Interviewer: The target is a JAB domain-containing protein from Actinomycetes: MTPLAKVLEVAPDVLATIGEAAGAAHPCETGGLLLGWWDDGQVVVRHAIEVQDPEATHTSWVRVESTAQAALEKALDRLPHPWLGYVGDWHSHPAACGASSQDITSIQHASDQYEQPLVLLVHRADDLVEAVVTESAKHALMHGLLSETLEKESS

The starting design is an 89-residue minibinder: MVRFLFYDTLDEFLEALSKQPLGKEIVSKVKSMDYNKVSIAEIITDDYVIYIYIEEYGGGKYNFISVIIKDLNDPEGNASVFAVNVKKV

In silico complex, binder last:
Amino acid sequence: MTPLAKVLEVAPDVLATIGEAAGAAHPCETGGLLLGWWDDGQVVVRHAIEVQDPEATHTSWVRVESTAQAALEKALDRLPHPWLGYVGDWHSHPAACGASSQDITSIQHASDQYEQPLVLLVHRADDLVEAVVTESAKHALMHGLLSETLEKESS
Amino acid sequence: MVRFLFYDTLDEFLEALSKQPLGKEIVSKVKSMDYNKVSIAEIITDDYVIYIYIEEYGGGKYNFISVIIKDLNDPEGNASVFAVNVKKV
């Protein structure tokens, strides 16, 4: 395979975690952190963790930094992979819509601050997931759809 | 694993797709679809399920194109998503 593209790999357990959390929170939004690593021009997402926002509504989920940092530290203590680290955020929408301009601005600001690309995964109410990968000083907005629903429908 | 492949240009995206199973049919379908609305196409065979999504964003200034390719014979259930964002002229 020719490395002509930026590559993101997402473990099935990530998608399952996000989908289950989104369903449990509906019609409120929920969200959290993505754990994984960058490997030679690609990002691998291995785990998703939920971070509670007690003020979450059907239109809002806010990442509270102290809660997010504590959750990150706890997860890294339990998950012994030597490359594992913070690679991005996820959250859910109670409607069939992907990342808003505000969502993209927020993850881009975080990416610029860390001076590395980050991943945003947005779970839509139609069970599709939009994936966005950013870069410090450079970023691309991309929309990808997962095949889990497609696999069941096409059999 | 779901593997997303993000391309910078339409030409690179189409060239990559042309190398995939059913590549000529996929590329032909992408070129023939309506870019001014949400457009969905399927190509389904005994061996593959392929979905093609075209959506507008950025106030209609851009299109998102996503092609999902699932090999039904893959025992690990892997899927690939080819994606590009293109500015409308």

Where do they meet?

Designer: The binder's first strand pairs with a target strand, through backbone hydrogen bonds from its Val2, Phe4 and Phe6 to the target's Val10, Leu8 and Lys6. Further across the binder's sheet, other strands meet the target's Leu141 to Leu145 stretch, and binder Glu55 forms a salt bridge with target Arg124. All structures and changes in binding here are computed, not measured.

Interviewer: What does Phe6→Asn do, in the binder's first strand?

Designer: Predicted binding is much weaker. Phe6 rests against the target's Lys6, Leu8, Val133 and Met142, whereas the asparagine variant cannot be placed reliably. A small polar amide probably suits this largely greasy patch poorly. The starting design remains the current lead.

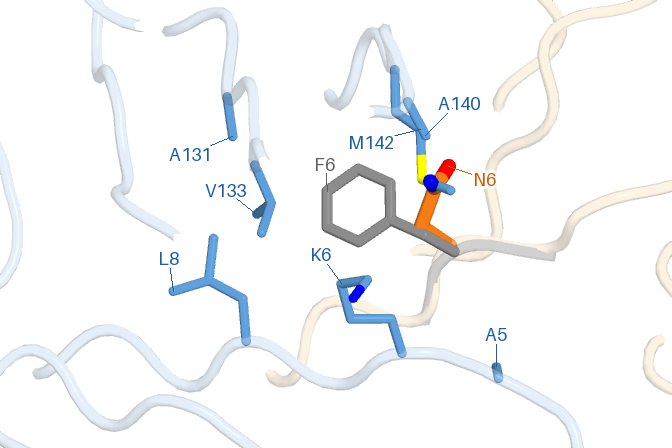
Phe6→Asn laid onto the earlier pose, with the old side chain gray, the new one orange and target residues, including Leu8, Val133 and Met142, blue. Each close-up shows one of several predicted models, with close polar atoms joined by dashes; the text follows the consensus of the predictions, so the two can differ.

Interviewer: And Tyr51→Lys, in the third strand?

Designer: The modelled interface improves, and this becomes the current lead. The tyrosine has no consistent partner, but lysine lies against target Leu150, presumably using its hydrocarbon stem. The pose also shifts, bringing binder Phe6 and Tyr57 against target His143, so the benefit may be partly indirect.

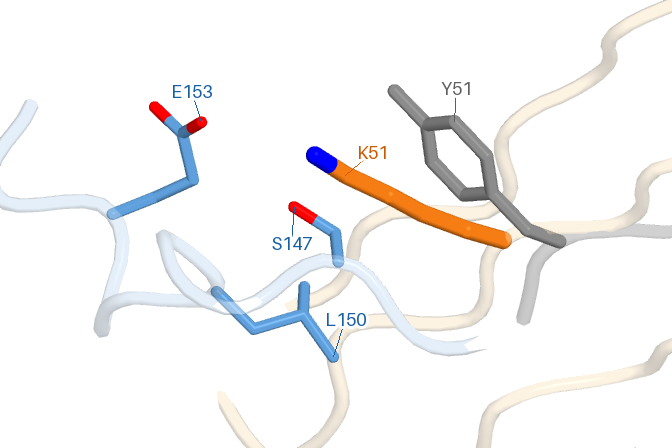
Tyr51→Lys with the target's Ser147, Leu150 and Glu153.

Interviewer: On that background, what about Phe6→Leu?

Designer: The modelled interface deteriorates sharply. Leucine keeps the backbone hydrogen bond to target Lys6 and still touches Met142, but loses the target's Leu8, Val133 and His143. Being hydrophobic seems insufficient without the ring's reach, and Phe6 stays.

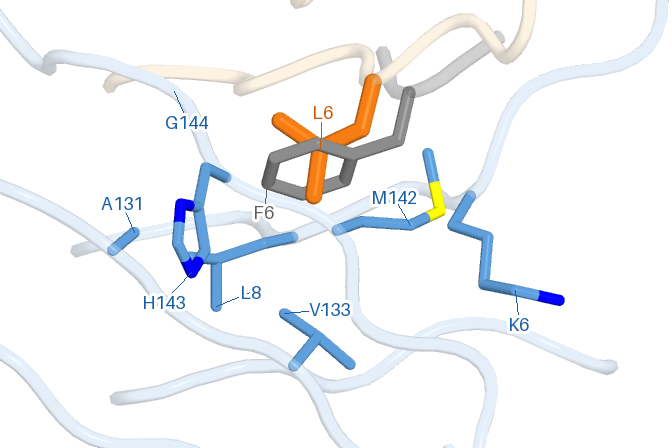
Phe6→Leu with the target's Leu8, Val133, Met142 and His143.

Interviewer: The next step pairs Glu12→Gln/Ala83→Gln, in the first helix and fifth strand. How does it fare?

Designer: Predicted binding is far weaker, so neither is kept. Binder residue 12 loses its contact with target Pro3. Where Ala83 only grazes the target's His143 and Gly144, glutamine hydrogen-bonds to their backbone, but the pose shifts and the binder's first strand loses contacts. The new bonds may come at the expense of overall fit, though the two mutations cannot be separated here.

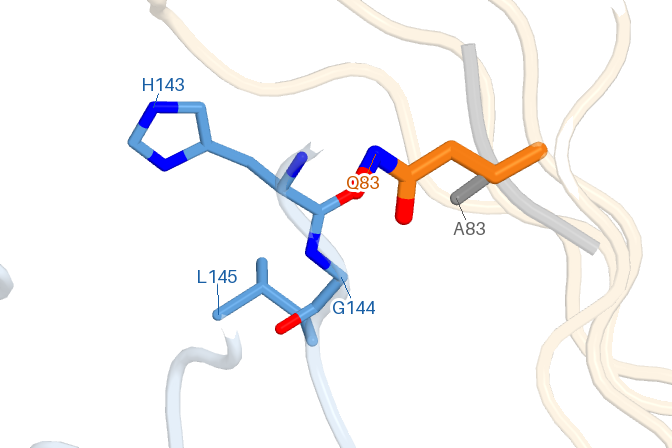
Ala83→Gln with the target's His143, Gly144 and Leu145.

Interviewer: What happens with Phe6→Val?

Designer: It makes predicted binding much weaker, and is dropped. No dependable pose emerges. Valine is short and branched, and probably cannot span the target surface from Leu8 to Met142 as the ring does.

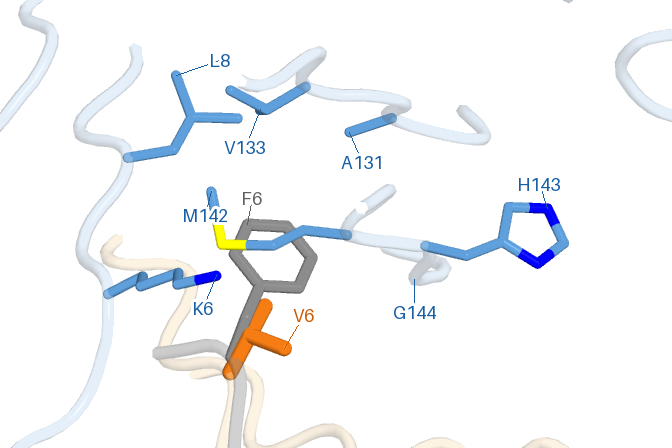
Phe6→Val with the target's Lys6, Leu8, Val133 and Met142.

Interviewer: And Ile40→Ser, in the second strand?

Designer: Predicted binding is stronger, so Ser40 joins Lys51 in the current lead. Neither isoleucine nor serine makes lasting contact with the target. Elsewhere, binder Phe64 gains the target's Glu130 and Gly144, and binder Asn85 moves its hydrogen bond from the backbone of target His143 to that of Leu141. The sheet may settle differently, but the contacts offer no direct explanation.

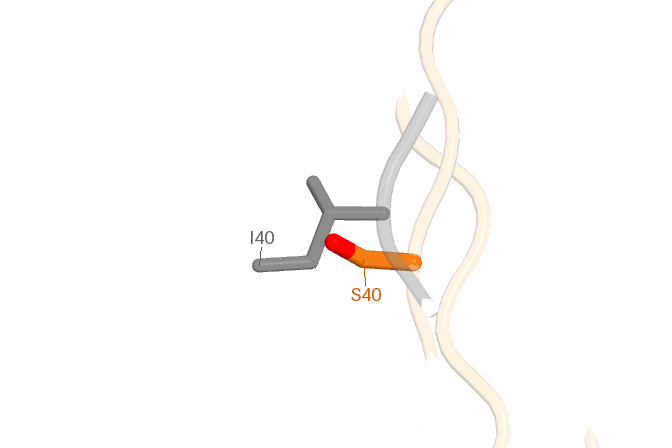
Ile40→Ser, with no target residue near enough to be drawn.

Interviewer: What does Phe4→Tyr do, in the first strand?

Designer: The modelled interface deteriorates greatly, and the current lead stands. Both rings touch the target's Leu8, Val10 and Ala131, but tyrosine trades Gly144 and Leu146 for Met142. Its hydroxyl may be hard to accommodate in such nonpolar surroundings. New contacts elsewhere, with the target's Ser101 and Ile104, do not compensate.

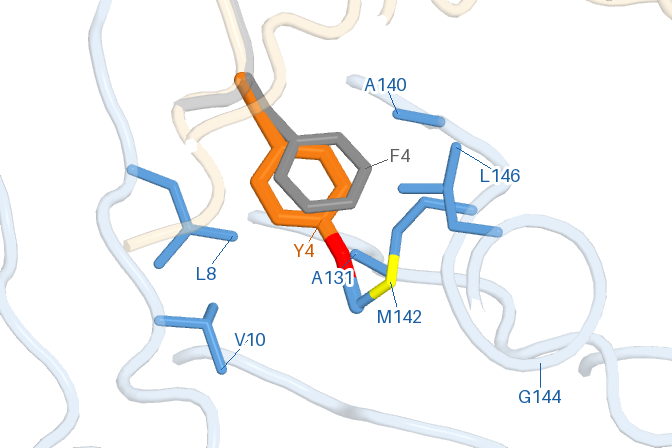
Phe4→Tyr with the target's Leu8, Val10, Ala131, Met142 and Leu146.

Interviewer: How about Lys19→Leu/Ala83→Gln, again in the first helix and fifth strand?

Designer: Predicted binding is far weaker, and both are set aside. Lys19 brushes the target's Met1 and Thr2, while leucine finds no regular partner. Gln83 now leans on target Met142, the pose shifts, and contacts with the target's Leu146, Ser147 and Leu150 are lost. Glutamine is common to both paired steps, which makes it a suspect without isolating it.

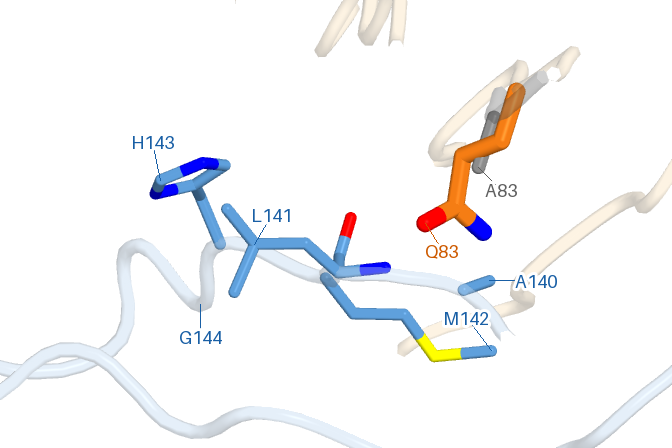
Ala83→Gln with the target's Leu141, Met142 and His143.

Interviewer: What comes of Phe4→Val/Ala79→Ile, in the first and fifth strands?

Designer: The modelled interface improves, and both enter the current lead. Valine keeps the backbone hydrogen bond with target Leu8, though its side chain now touches only that residue. Ile79 reaches the target's Glu148 and Thr149, in a loop that alanine does not engage. That added surface may outweigh the lost ring contacts, but neither mutation can be credited alone.

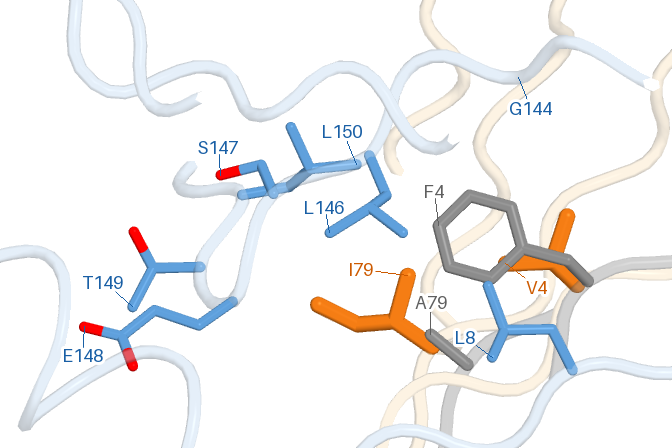
Phe4→Val/Ala79→Ile with the target's Leu8, Leu146, Glu148 and Thr149.

Interviewer: And Tyr53→Ala, in the third strand?

Designer: Predicted binding is weaker. Tyrosine lies against the target's Leu128 and Leu145, while alanine merely skims Leu141. The pose shifts, and binder Phe6 loses the target's Met142 and His143. The large side chain seems to help seat the sheet, and it stays.

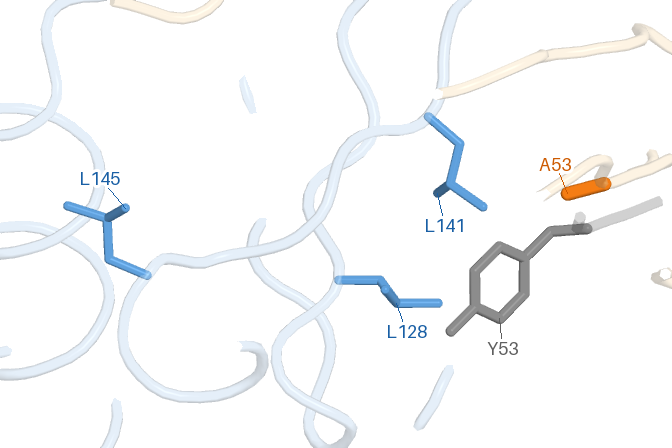
Tyr53→Ala with the target's Leu128, Leu141 and Leu145.

Interviewer: What about Ala83→Leu by itself?

Designer: The modelled interface deteriorates, so alanine remains. Despite its size, leucine makes only glancing contact with target His143. Meanwhile binder Ser66 loses its hold on target Leu145, and binder Ile68 loses target Leu146. Together with the glutamine variants, this suggests that bulk here disturbs neighbouring contacts, whether it is polar or greasy.

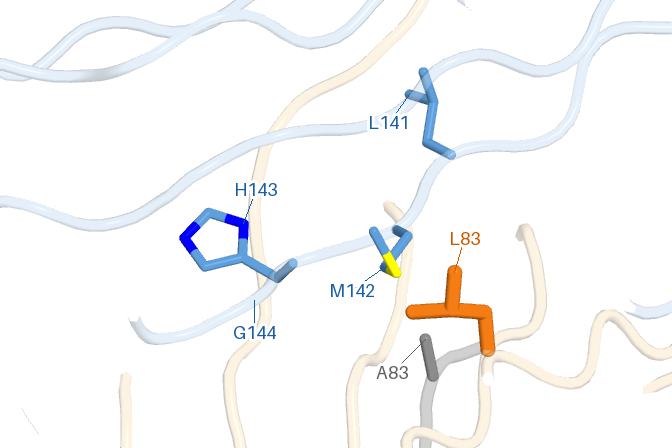
Ala83→Leu with the target's Leu141, Met142, His143 and Gly144.

Interviewer: How does Leu5→Tyr/Glu42→Gly compare, in the first and second strands?

Designer: Predicted binding is about the same, and the current lead is retained. Leu5 touches the target's Ala5 and Val7, but tyrosine touches only Val7. Glycine removes a negative charge near target Glu153, which might ease repulsion, although glycine generally suits strands poorly. The effects could be small or could cancel.

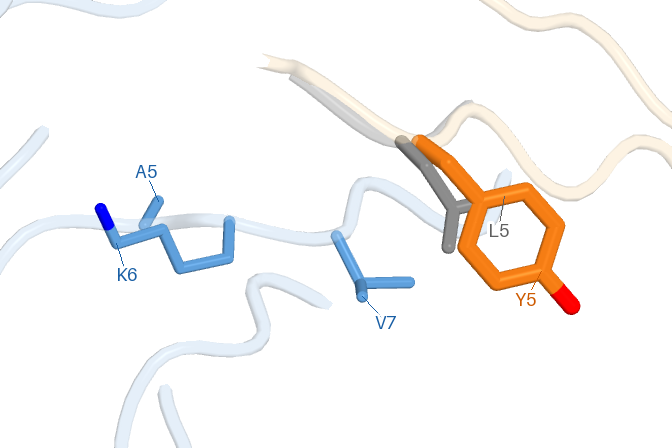
Leu5→Tyr with the target's Ala5, Lys6 and Val7.

Interviewer: And Lys19→Asn, in the first helix?

Designer: The modelled interface is essentially unchanged. Only a faint contact with target Thr2 disappears, which suggests that this lysine contributes little. The mutation is not carried forward.

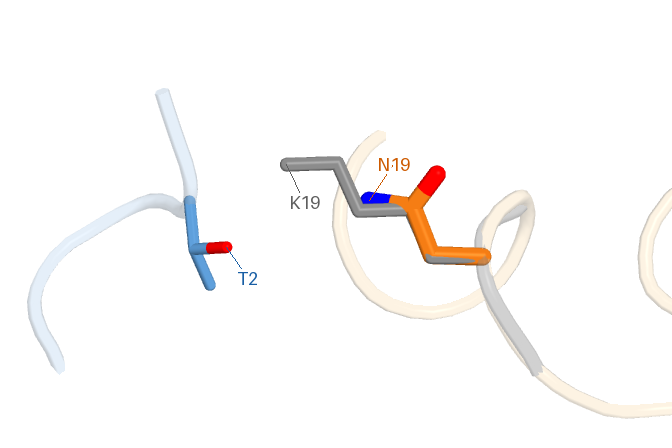
Lys19→Asn with the target's Thr2.

Interviewer: What does Ser66→Asn do, in the fourth strand?

Designer: It gives weaker predicted binding, so serine stays. Both side chains touch target Leu145 and hydrogen-bond to its backbone, and asparagine also reaches Gly144. However, the binder's Phe64, Ile68 and Asn85 lose contacts with the target's Gly144, Leu146 and His143, respectively. The longer side chain may crowd a close-fitting region.

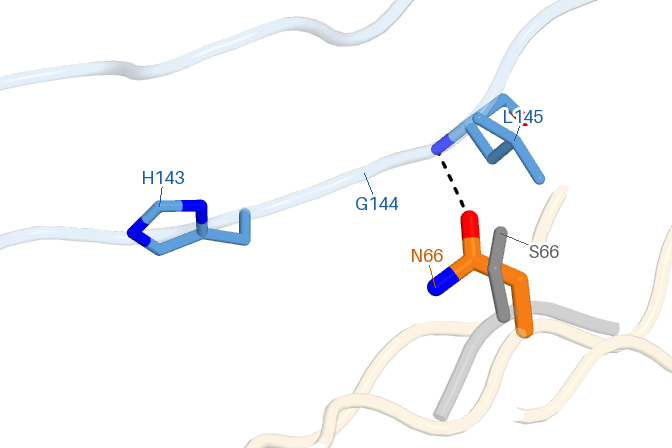
Ser66→Asn with the target's His143, Gly144 and Leu145.

Interviewer: What about Leu5→Phe?

Designer: Predicted binding holds about level, and leucine is kept. Like tyrosine, phenylalanine retains target Val7 and loses Ala5, so a ring appears to offer nothing extra here.

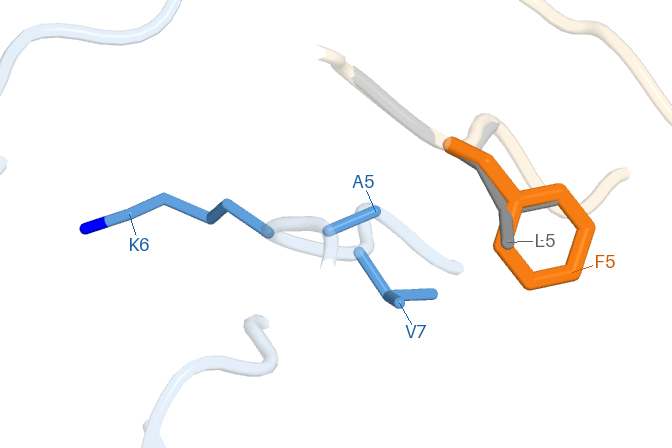
Leu5→Phe with the target's Ala5, Lys6 and Val7.

Interviewer: And Phe6→Tyr?

Designer: The modelled interface deteriorates, and the current lead stands. Tyrosine preserves the backbone hydrogen bond and contacts with the target's Lys6 and Met142, but loses Leu8, Val133 and His143. The setback is smaller than with asparagine, leucine or valine, albeit on a different background. The ring probably helps, while the hydroxyl keeps it from settling as phenylalanine does.

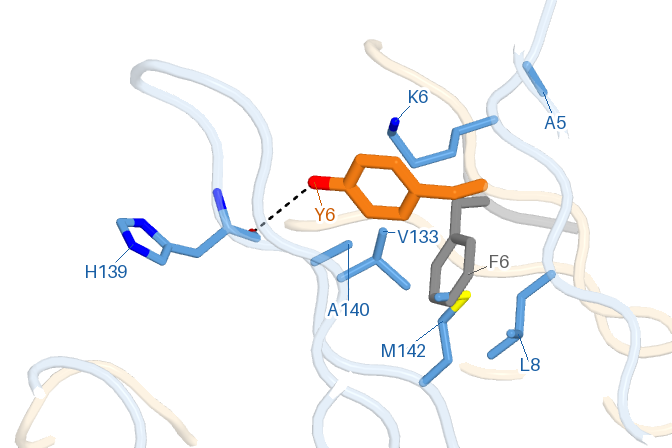
Phe6→Tyr with the target's Lys6, Leu8, Val133 and Met142.

Interviewer: Which design ranks best overall?

Designer: The one carrying Phe4→Val/Ile40→Ser/Tyr51→Lys/Ala79→Ile. Its predicted binding is far stronger than the starting design's, and its interface is modelled with confidence. Its sequence is: MVRVLFYDTLDEFLEALSKQPLGKEIVSKVKSMDYNKVSSAEIITDDYVIKIYIEEYGGGKYNFISVIIKDLNDPEGNISVFAVNVKKV

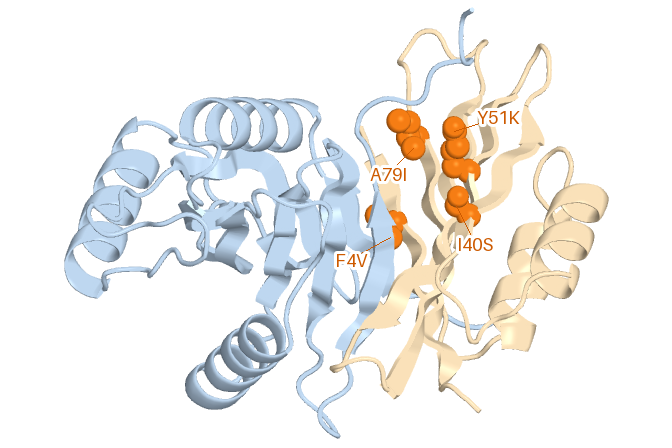
The whole final complex, with the target pale blue, the binder pale orange and side chains that differ from the start as orange spheres.

Interviewer: So what does this target want from a binder?

Designer: The predictions favor a strand paired through the backbone of binder positions 2, 4 and 6, with phenylalanine at 6 against the target's Leu8, Val133 and Met142. Binder position 4 accepts valine, at least alongside Ile79, and position 5 tolerates leucine or a ring.

Across the binder's sheet, they favor a large side chain, Tyr53, against the target's Leu128 and Leu145, and small ones, Ser66 and Ala83, beside the target's His143 to Leu145. The binder's Lys51 and Ile79 extend contact along the target's Glu148 to Leu150 loop, while serine is preferred to isoleucine at binder position 40 for less obvious reasons.

They disfavor shrinking the binder's Phe6 or Tyr53, putting tyrosine at 4 or 6, and adding bulk at 66 or 83, even when the larger residue offers a hydrogen bond.